# Fitting a minibinder to Brucella single-stranded DNA-binding protein

How does a small protein grip a surface where oily side chains, hydroxyl groups and charges lie side by side? Nonpolar groups favor burial, while polar ones need new partners for the water they give up. This site on Brucella single-stranded DNA-binding protein poses that problem across several strands and loops.

The target sequence, possibly one domain of the protein: MIKIEVASNHVDERSGTRADGSKWTMRSQEIYVDTGDKYPAKSSVSLEEGQAAYAVGFYTLAPASVKTGEYGRLEFTRRIVLAPISSSPAPRAS

The starting binder, 86 residues long: HPNVEVSARKRKPNKWTAYVRTKDGRRIRIDIDVDDDGGVMVTVYRENGILIKLLQGFPPPPEPIDTVEAARAFALEIAKEALGLQ

Here is the predicted structure of the unmutated complex.
């Protein structure tokens, strides 16, 4: 299980204008990915327009975050999806 | 950049892999995936395959990444941040 920490609910918003005059916007959050290295990998996850920020907490990669690429290699999808880590059973209807 | 050697190759349409070696012997691999609307995802690994950085929501570059030279230039900028160069 790949453990990911969102330590802040801050959203990094950036925008600009391309050479053709079109605008772009980007929203992302800083994450820390536990890769087995001495320190977590400082990374970012993109947010879709209108997507709420991930709450502070611990996550893993949802299966939608990976796909099979050429030669059977696992690749990250264009936008990874974080799933909350349940440290205790969720009180849900089964 | 005189302290860094960068090579890049196209892996697939809109997908590049770059290799960066610093003068002090650090080596990383950078995968650059450009989607159809120009957005970019970047994945950085150590030579041993350990993930260093996964960046999604990277802004579209002002110039398309459609040549080896464009990919090398983009990878160099990523490497500067990932390795703390300059």
């Amino acid at each position: 299980m790949i453990k990911i920490e969102v330590a802040s609910n801050h959203v990094d918003e950036r925008s600009g204008t391309r050479a053709d005059g079109s605008k772009w916007t980007m929203r992302s959050q800083e994450i820390y990915v536990d890769t087995g290295d001495k320190y977590p990998a400082k990374s970012s996850v993109s947010l879709e327009e209108g997507q709420a920020a991930y709450a502070v907490g611990f996550y893993t990669l949802a299966p939608a975050s990976v796909k099979t690429g050429e030669y059977g290699r696992l690749e990250f999808t264009r936008r990874i999806v974080l799933a909350p880590i349940s440290s205790s059973p969720a009180p849900r209807a089964s | 950049h005189p302290n860094v050697e960068v090579s890049a190759r196209k892996r697939k349409p809109n997908k590049w892999t770059a290799y960066v070696r610093t003068k002090d012997g650090r080596r990383i691999r950078i995968d650059i995936d450009v989607d159809d609307d120009g957005g970019v995802m970047v994945t950085v690994y150590r030579e041993n395959g350990i993930l260093i950085k996964l960046l999604q929501g990277f802004p579209p570059p002002p110039e398309p990444i459609d040549t080896v030279e464009a990919a090398r230039a983009f990878a160099l900028e990523i490497a500067k941040e990932a390795l703390g160069l300059q």

All structures here come from a model, and the effects on binding are computed from them, not measured. Each trial makes replacements in the best binder so far, called the parent sequence.

## Trial 1

What happens with Leu55Ser in strand 5 and Gly57His in the following loop?

Result: Computed binding goes down. In the parent sequence, Leu55 rests against target Ser43, while Gly57 grazes target Met26 and Ser46. The variant cannot be placed reliably, so neither replacement can be singled out.

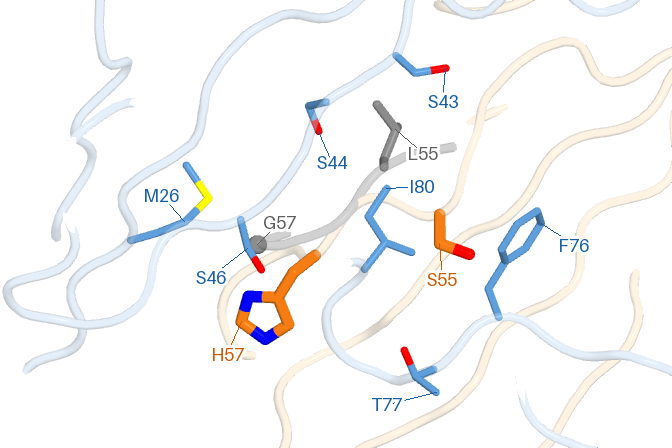
Gly57His and Leu55Ser overlaid on the parent pose near target Met26, Ser43 and Ser46, with old side chains gray, new ones orange and target residues blue. Here and below, any dashes link polar atoms that lie close in one sampled model; the text counts only contacts that most of the models share.

## Trial 2

How does the binder fare with Ile50Met in a loop and Leu54Asp in strand 5?

Result: The pair is predicted to be deleterious. Ile50 originally meets target Asp37, and Leu54 lies against target Phe76 and Ile80. The new pose is uncertain, but burying a carboxylate among those nonpolar groups is plausibly costly.

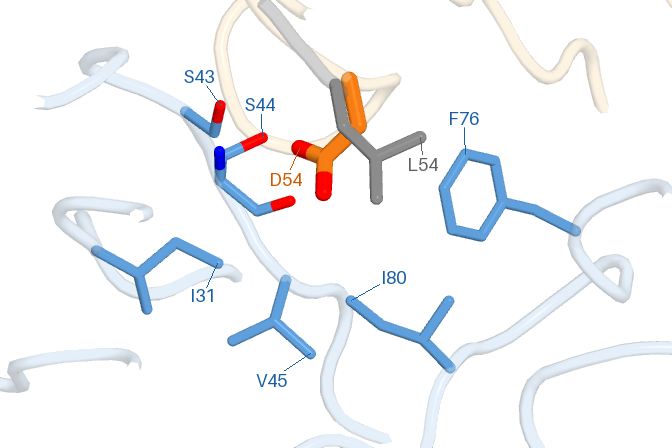
Leu54Asp overlaid on the parent pose near target Phe76 and Ile80.

## Trial 3

What do the strand replacements Lys15Thr, Asp35His, Tyr45Asn and Ile52Phe do together?

Result: The predicted effect is negative. The binder gives up Asp35, its salt-bridge partner for target Arg78, though it also sheds a like charge near target Lys67. Tyr45 and Ile52 have only marginal contacts to lose. With no dependable pose, the cause stays open.

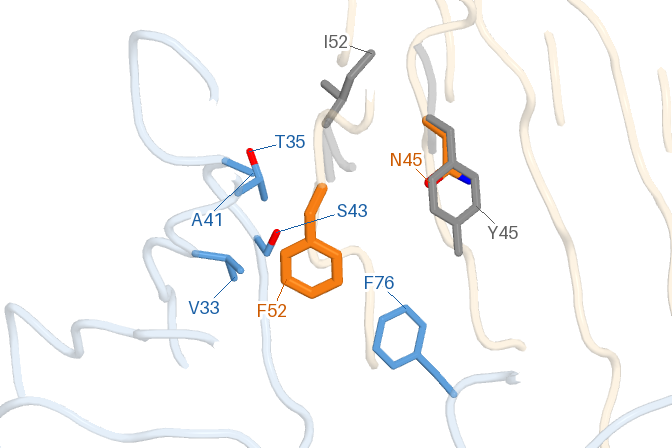
Ile52Phe and Tyr45Asn overlaid on the parent pose near target Ala41, Ser43 and Phe76.

## Trial 4

What follows from Asp35Ser and Gly39Phe in the strands, plus Gln56Asn and Phe58Ile in a loop?

Result: Computed binding goes up, and all four carry forward. Phe39 reaches target Trp24 and Met26, where glycine offers no side chain. The shorter Asn56 keeps the backbone pairing with target Ser44 and hydrogen-bonds to target Ser46. Ser35 trades the salt bridge to target Arg78 for a hydrogen bond, and Ile58 makes no lasting contact. The aromatic packing may help, but it is not tested alone.

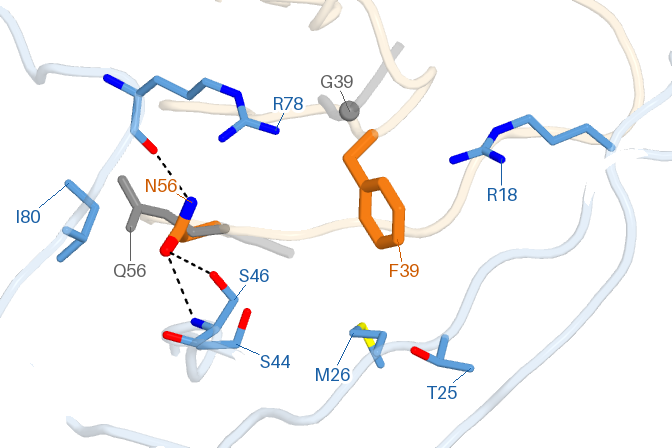
Gln56Asn and Gly39Phe with target Met26, Ser44, Ser46 and Arg78.

## Trial 5

How do Arg29Gln in strand 3 and the loop replacement Asn56Val affect the design?

Result: It is far less likely to bind, by the model. Arg29 has no stable contact, whereas Asn56 hydrogen-bonds to target Ser44, Ser46 and Arg78. Valine's side chain cannot form hydrogen bonds, which may explain why no convincing pose emerges.

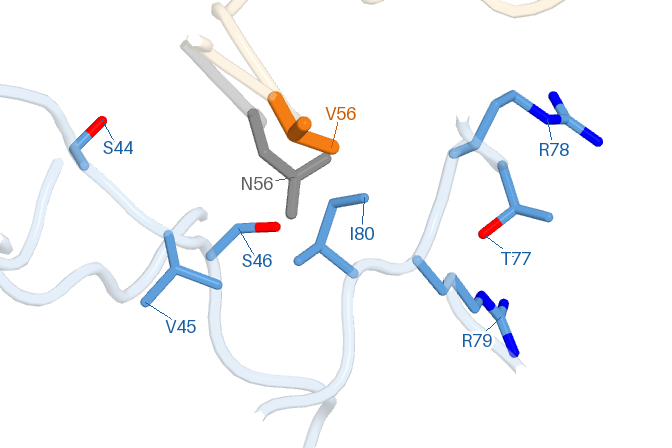
Asn56Val among target Ser44, Ser46, Arg78 and Ile80.

## Trial 6

What about Ile50Thr together with Leu54Phe?

Result: The combination is predicted to be harmful. Phe54 keeps the backbone hydrogen bonds and touches target Ile80 as well as Phe76. However, the smaller Thr50 only brushes target Thr35, and binder Pro60 loses target Arg18. Those losses may outweigh anything the ring adds.

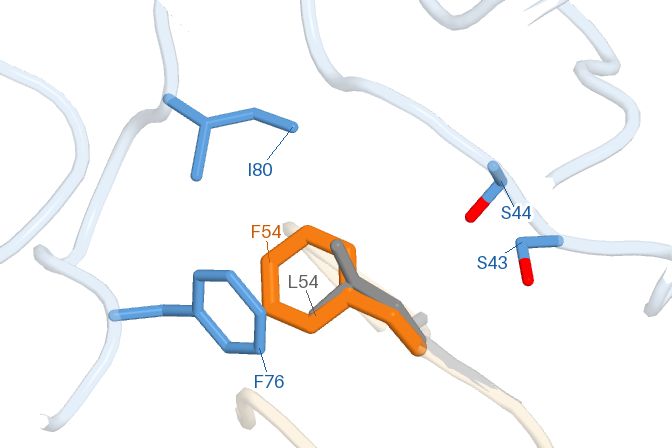
Leu54Phe beside target Ser43, Ser44, Phe76 and Ile80.

## Trial 7

Where do Arg46Lys, Leu54Asn, Asn56Thr and Pro60Ala lead?

Result: Computed binding falls sharply. All four original residues engage the target: Arg46 pairs with target Asp37, Leu54 and Asn56 bond to target Ser44, and Pro60 meets target Arg18 and Trp24. The variant has no reliable pose to show which change matters most.

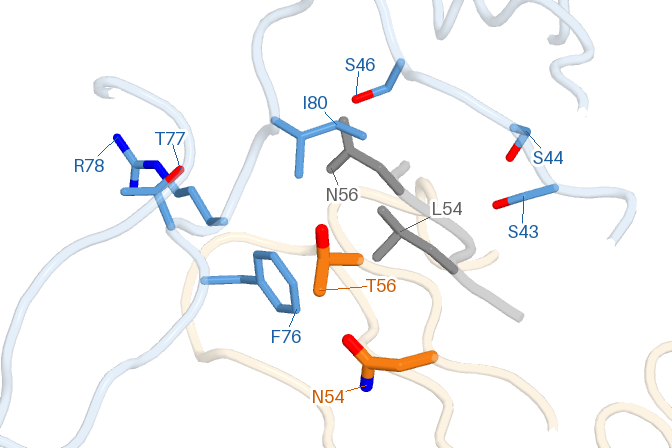
Asn56Thr and Leu54Asn with target Ser44, Ser46 and Phe76.

## Trial 8

What is the effect of Thr43Leu in strand 4 with Ile50Glu?

Result: The pair is predicted to be beneficial and joins the parent sequence. Leu43 retains the contact with target Phe76, perhaps suiting the ring better than polar threonine, and Glu50 stays against target Thr35. Nearby packing shifts: binder Leu51 moves from target Thr35 to Ile2, binder Ile52 and Lys53 gain target Thr35 and Ala41 respectively, and binder Leu54 leaves target Phe76.

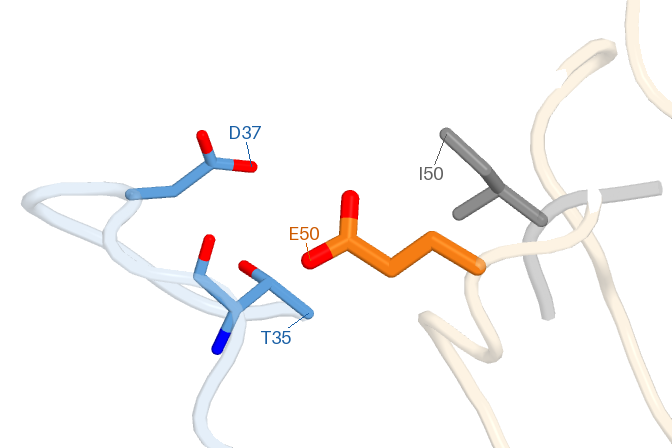
Ile50Glu beside target Thr35 and Asp37.

## Trial 9

What does Leu54Glu do alone?

Result: The predicted effect is strongly negative. Leu54 bonds through its backbone to target Ser43 and Ser44 and leans on target Ile80. The variant finds no settled pose, probably because this nonpolar spot cannot compensate a charge for losing its water.

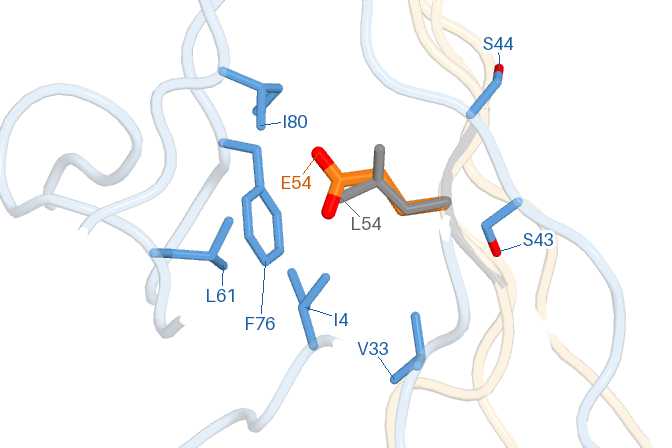
Leu54Glu overlaid on the parent pose near target Ser44, Phe76 and Ile80.

## Trial 10

How do Leu43Val, Leu51Phe, Ile52Tyr and Pro60Phe fare?

Result: They are predicted to be very harmful as a set. The original residues touch target Phe76, Ile2, Thr35 and Trp24, respectively. Three new rings might crowd the interface, but without a trustworthy pose that is conjecture.

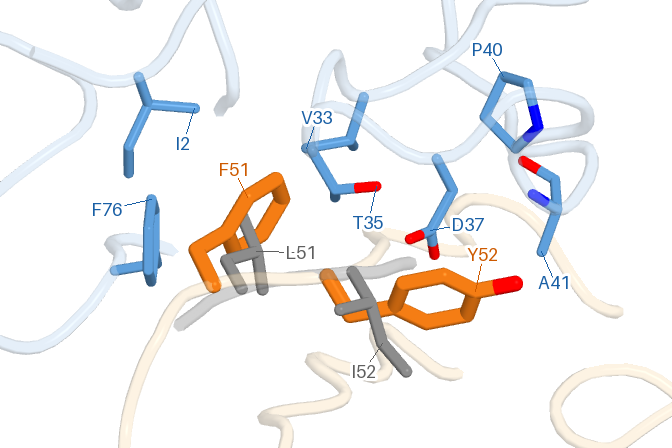
Leu51Phe and Ile52Tyr overlaid on the parent pose near target Ile2 and Thr35.

## Trial 11

What comes of the loop replacement Asp37Tyr paired with Leu55Ala?

Result: Computed binding drops steeply. Binder Asp37 forms a salt bridge with target Arg78 that tyrosine cannot reproduce, and alanine offers target Ser43 less surface than leucine. Either could matter, and the variant's placement is unresolved.

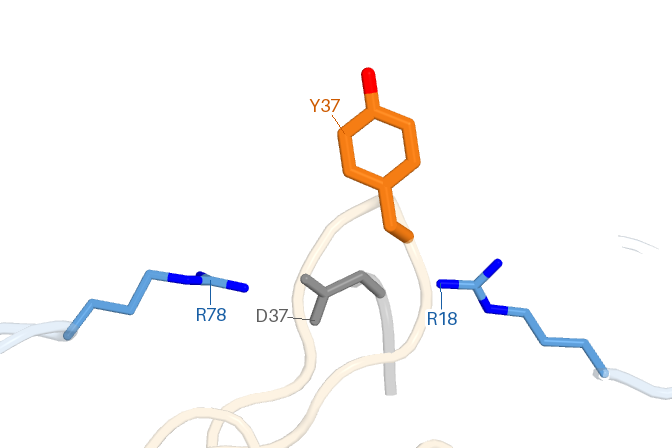
Asp37Tyr with target Arg18 and Arg78.

## Trial 12

What does Leu55Ser do by itself?

Result: The design is more likely to bind, by the model, and Ser55 is kept. Packing against target Ser43 gives way to a hydrogen bond with the backbone of target Ser44, suggesting that a hydroxyl suits this polar spot. Binder Leu54 also gains target Leu61 and Phe76, although binder Lys12 loses its packing with target Glu70, and binder Asn56 its backbone pairing with target Ser46.

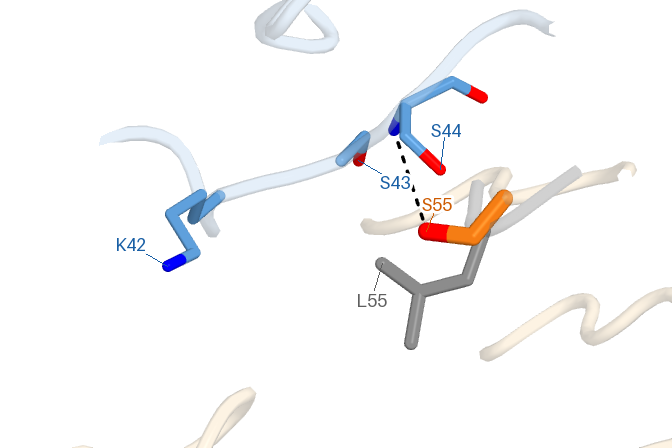
Leu55Ser beside target Lys42, Ser43 and Ser44.

## Trial 13

How does the design respond to Val40Pro in strand 4 and Gly57His?

Result: The predicted effect is positive, and both carry forward. His57 settles against target Met26 and Ser46, which glycine hardly reaches. Pro40 only skims target Arg78, but binder Asp33 and Phe39 gain backbone hydrogen bonds to that arginine, while binder Asn56 loses one to target Ser44. Ser55 and His57, unfavorable together in trial 1, now share the parent sequence, so their effect seems to depend on context.

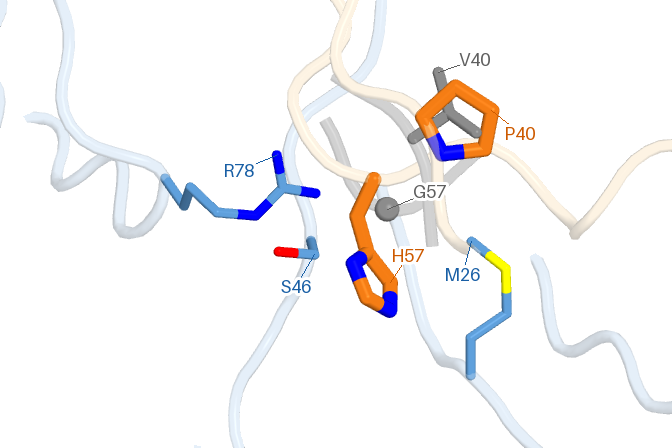
Gly57His and Val40Pro with target Met26, Ser46 and Arg78.

## Trial 14

What happens with Arg11Glu in strand 1 and Asp66Thr in a loop?

Result: Computed binding goes down. Neither position holds a target contact before or after. Binder Leu51 loses touch with target Phe76, but the contacts do not show why.

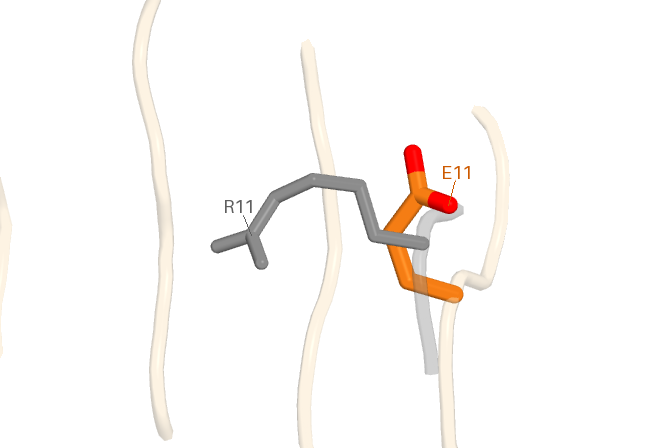
Arg11Glu, with no target residue near enough to draw.

## Trial 15

What do Glu81Gln and Ala82Arg do in the binder's helix?

Result: They are predicted to be strongly deleterious. Glu81 and Ala82 lie at the fringe, just reaching target Lys42 and Ala41. A more positive charge near that lysine, or arginine's bulk, could be responsible, though no firm pose supports either idea.

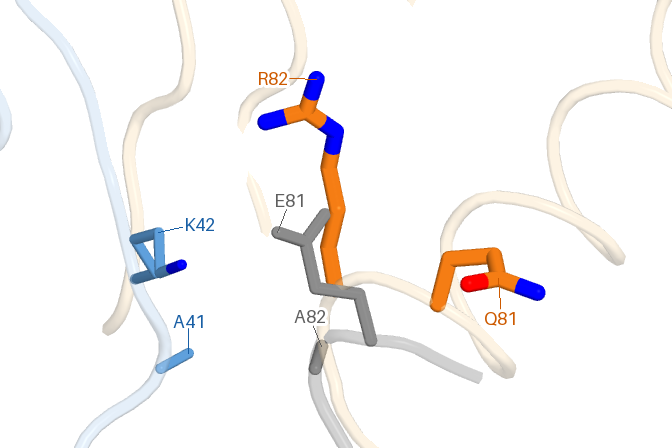
Glu81Gln and Ala82Arg overlaid on the parent pose near target Ala41 and Lys42.

## Trial 16

How do Ser35Asp, Phe39Ile, Leu51Ile and Leu54Phe work out?

Result: The variant is much less likely to bind, by the model. In the parent sequence, Ser35 meets target Arg78, Phe39 covers target Trp24 and Met26, and both leucines touch target Phe76. No clear pose survives, hinting that shape matters even when nonpolar residues stay nonpolar.

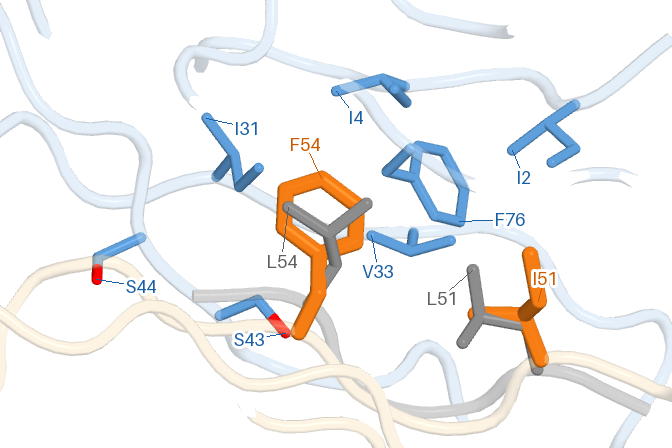
Leu54Phe and Leu51Ile near target Ile2, Val33 and Phe76.

## Trial 17

What follows from Arg11Pro, Ser35Asp, Arg46Asn and His57Gly?

Result: The predicted effect is large and negative. The binder loses the charge that pairs with target Asp37 and the ring that meets target Met26 and Ser46, while proline may disturb strand 1. The pose is too uncertain to separate these possibilities.

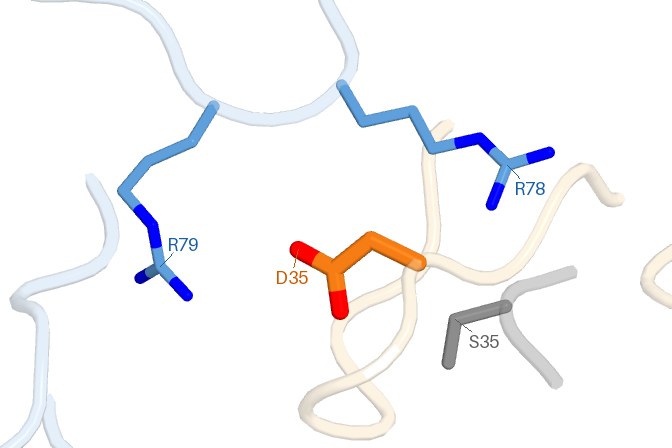
Ser35Asp beside target Arg78 and Arg79.

## Trial 18

What about Leu43Val combined with Leu54Asp?

Result: Computed binding falls a long way. Both leucines contact target Phe76, and Leu54 also reaches target Ile80. The variant has no credible pose, consistent with this patch disfavoring charge and reduced packing.

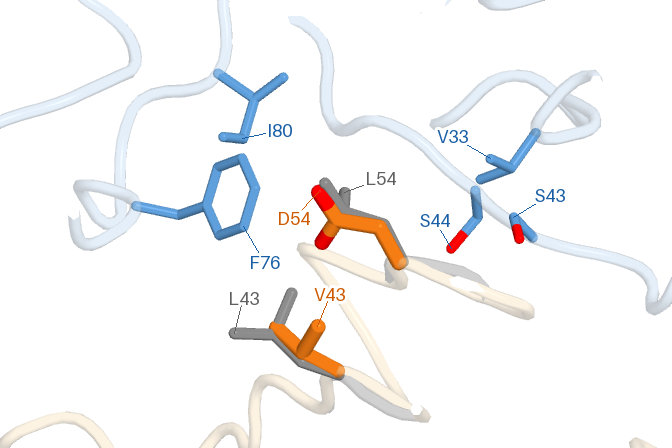
Leu54Asp and Leu43Val overlaid on the parent pose near target Phe76 and Ile80.

## What this target wants

The best design comes from trial 13 and includes the replacements from trials 4, 8 and 12. It has a confidently modelled interface and is predicted to be far more likely to bind than the starting binder.

Its sequence: HPNVEVSARKRKPNKWTAYVRTKDGRRIRIDIDVSDDGFPMVLVYRENGELIKLSNHIPPPPEPIDTVEAARAFALEIAKEALGLQ

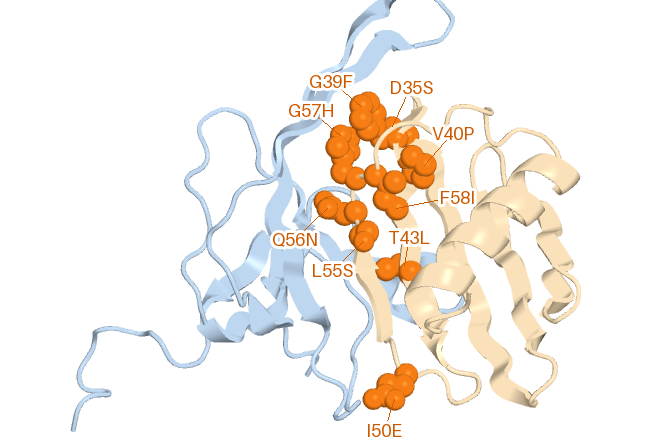
The final complex, with the target pale blue, the binder pale orange and side chains that differ from the start as orange spheres.

The predictions favor backbone pairing with target Ser44 through binder positions 54 and 56, with distinct chemistry along that stretch. Leucine at 54 meets target Phe76 and Ile80, serine at 55 adds hydrogen bonds in a suitable background, and asparagine at 56 bonds to target Ser46 and Arg78.

Around this core, they favor rings at binder positions 39 and 57 against target Met26, and aliphatic side chains at 43 and 51 beside target Phe76. Binder Lys12, Asp33 and Arg46 supply opposite charges for target Glu70, Arg78 and Asp37. These assignments rest on grouped replacements or modelled contacts alone, so they are tentative.

The clearest thing to avoid is a negative charge at binder position 54, where every variant lacking leucine fares worse. The predictions also disfavor combinations that remove the amide at binder position 56 or strip away salt-bridge partners.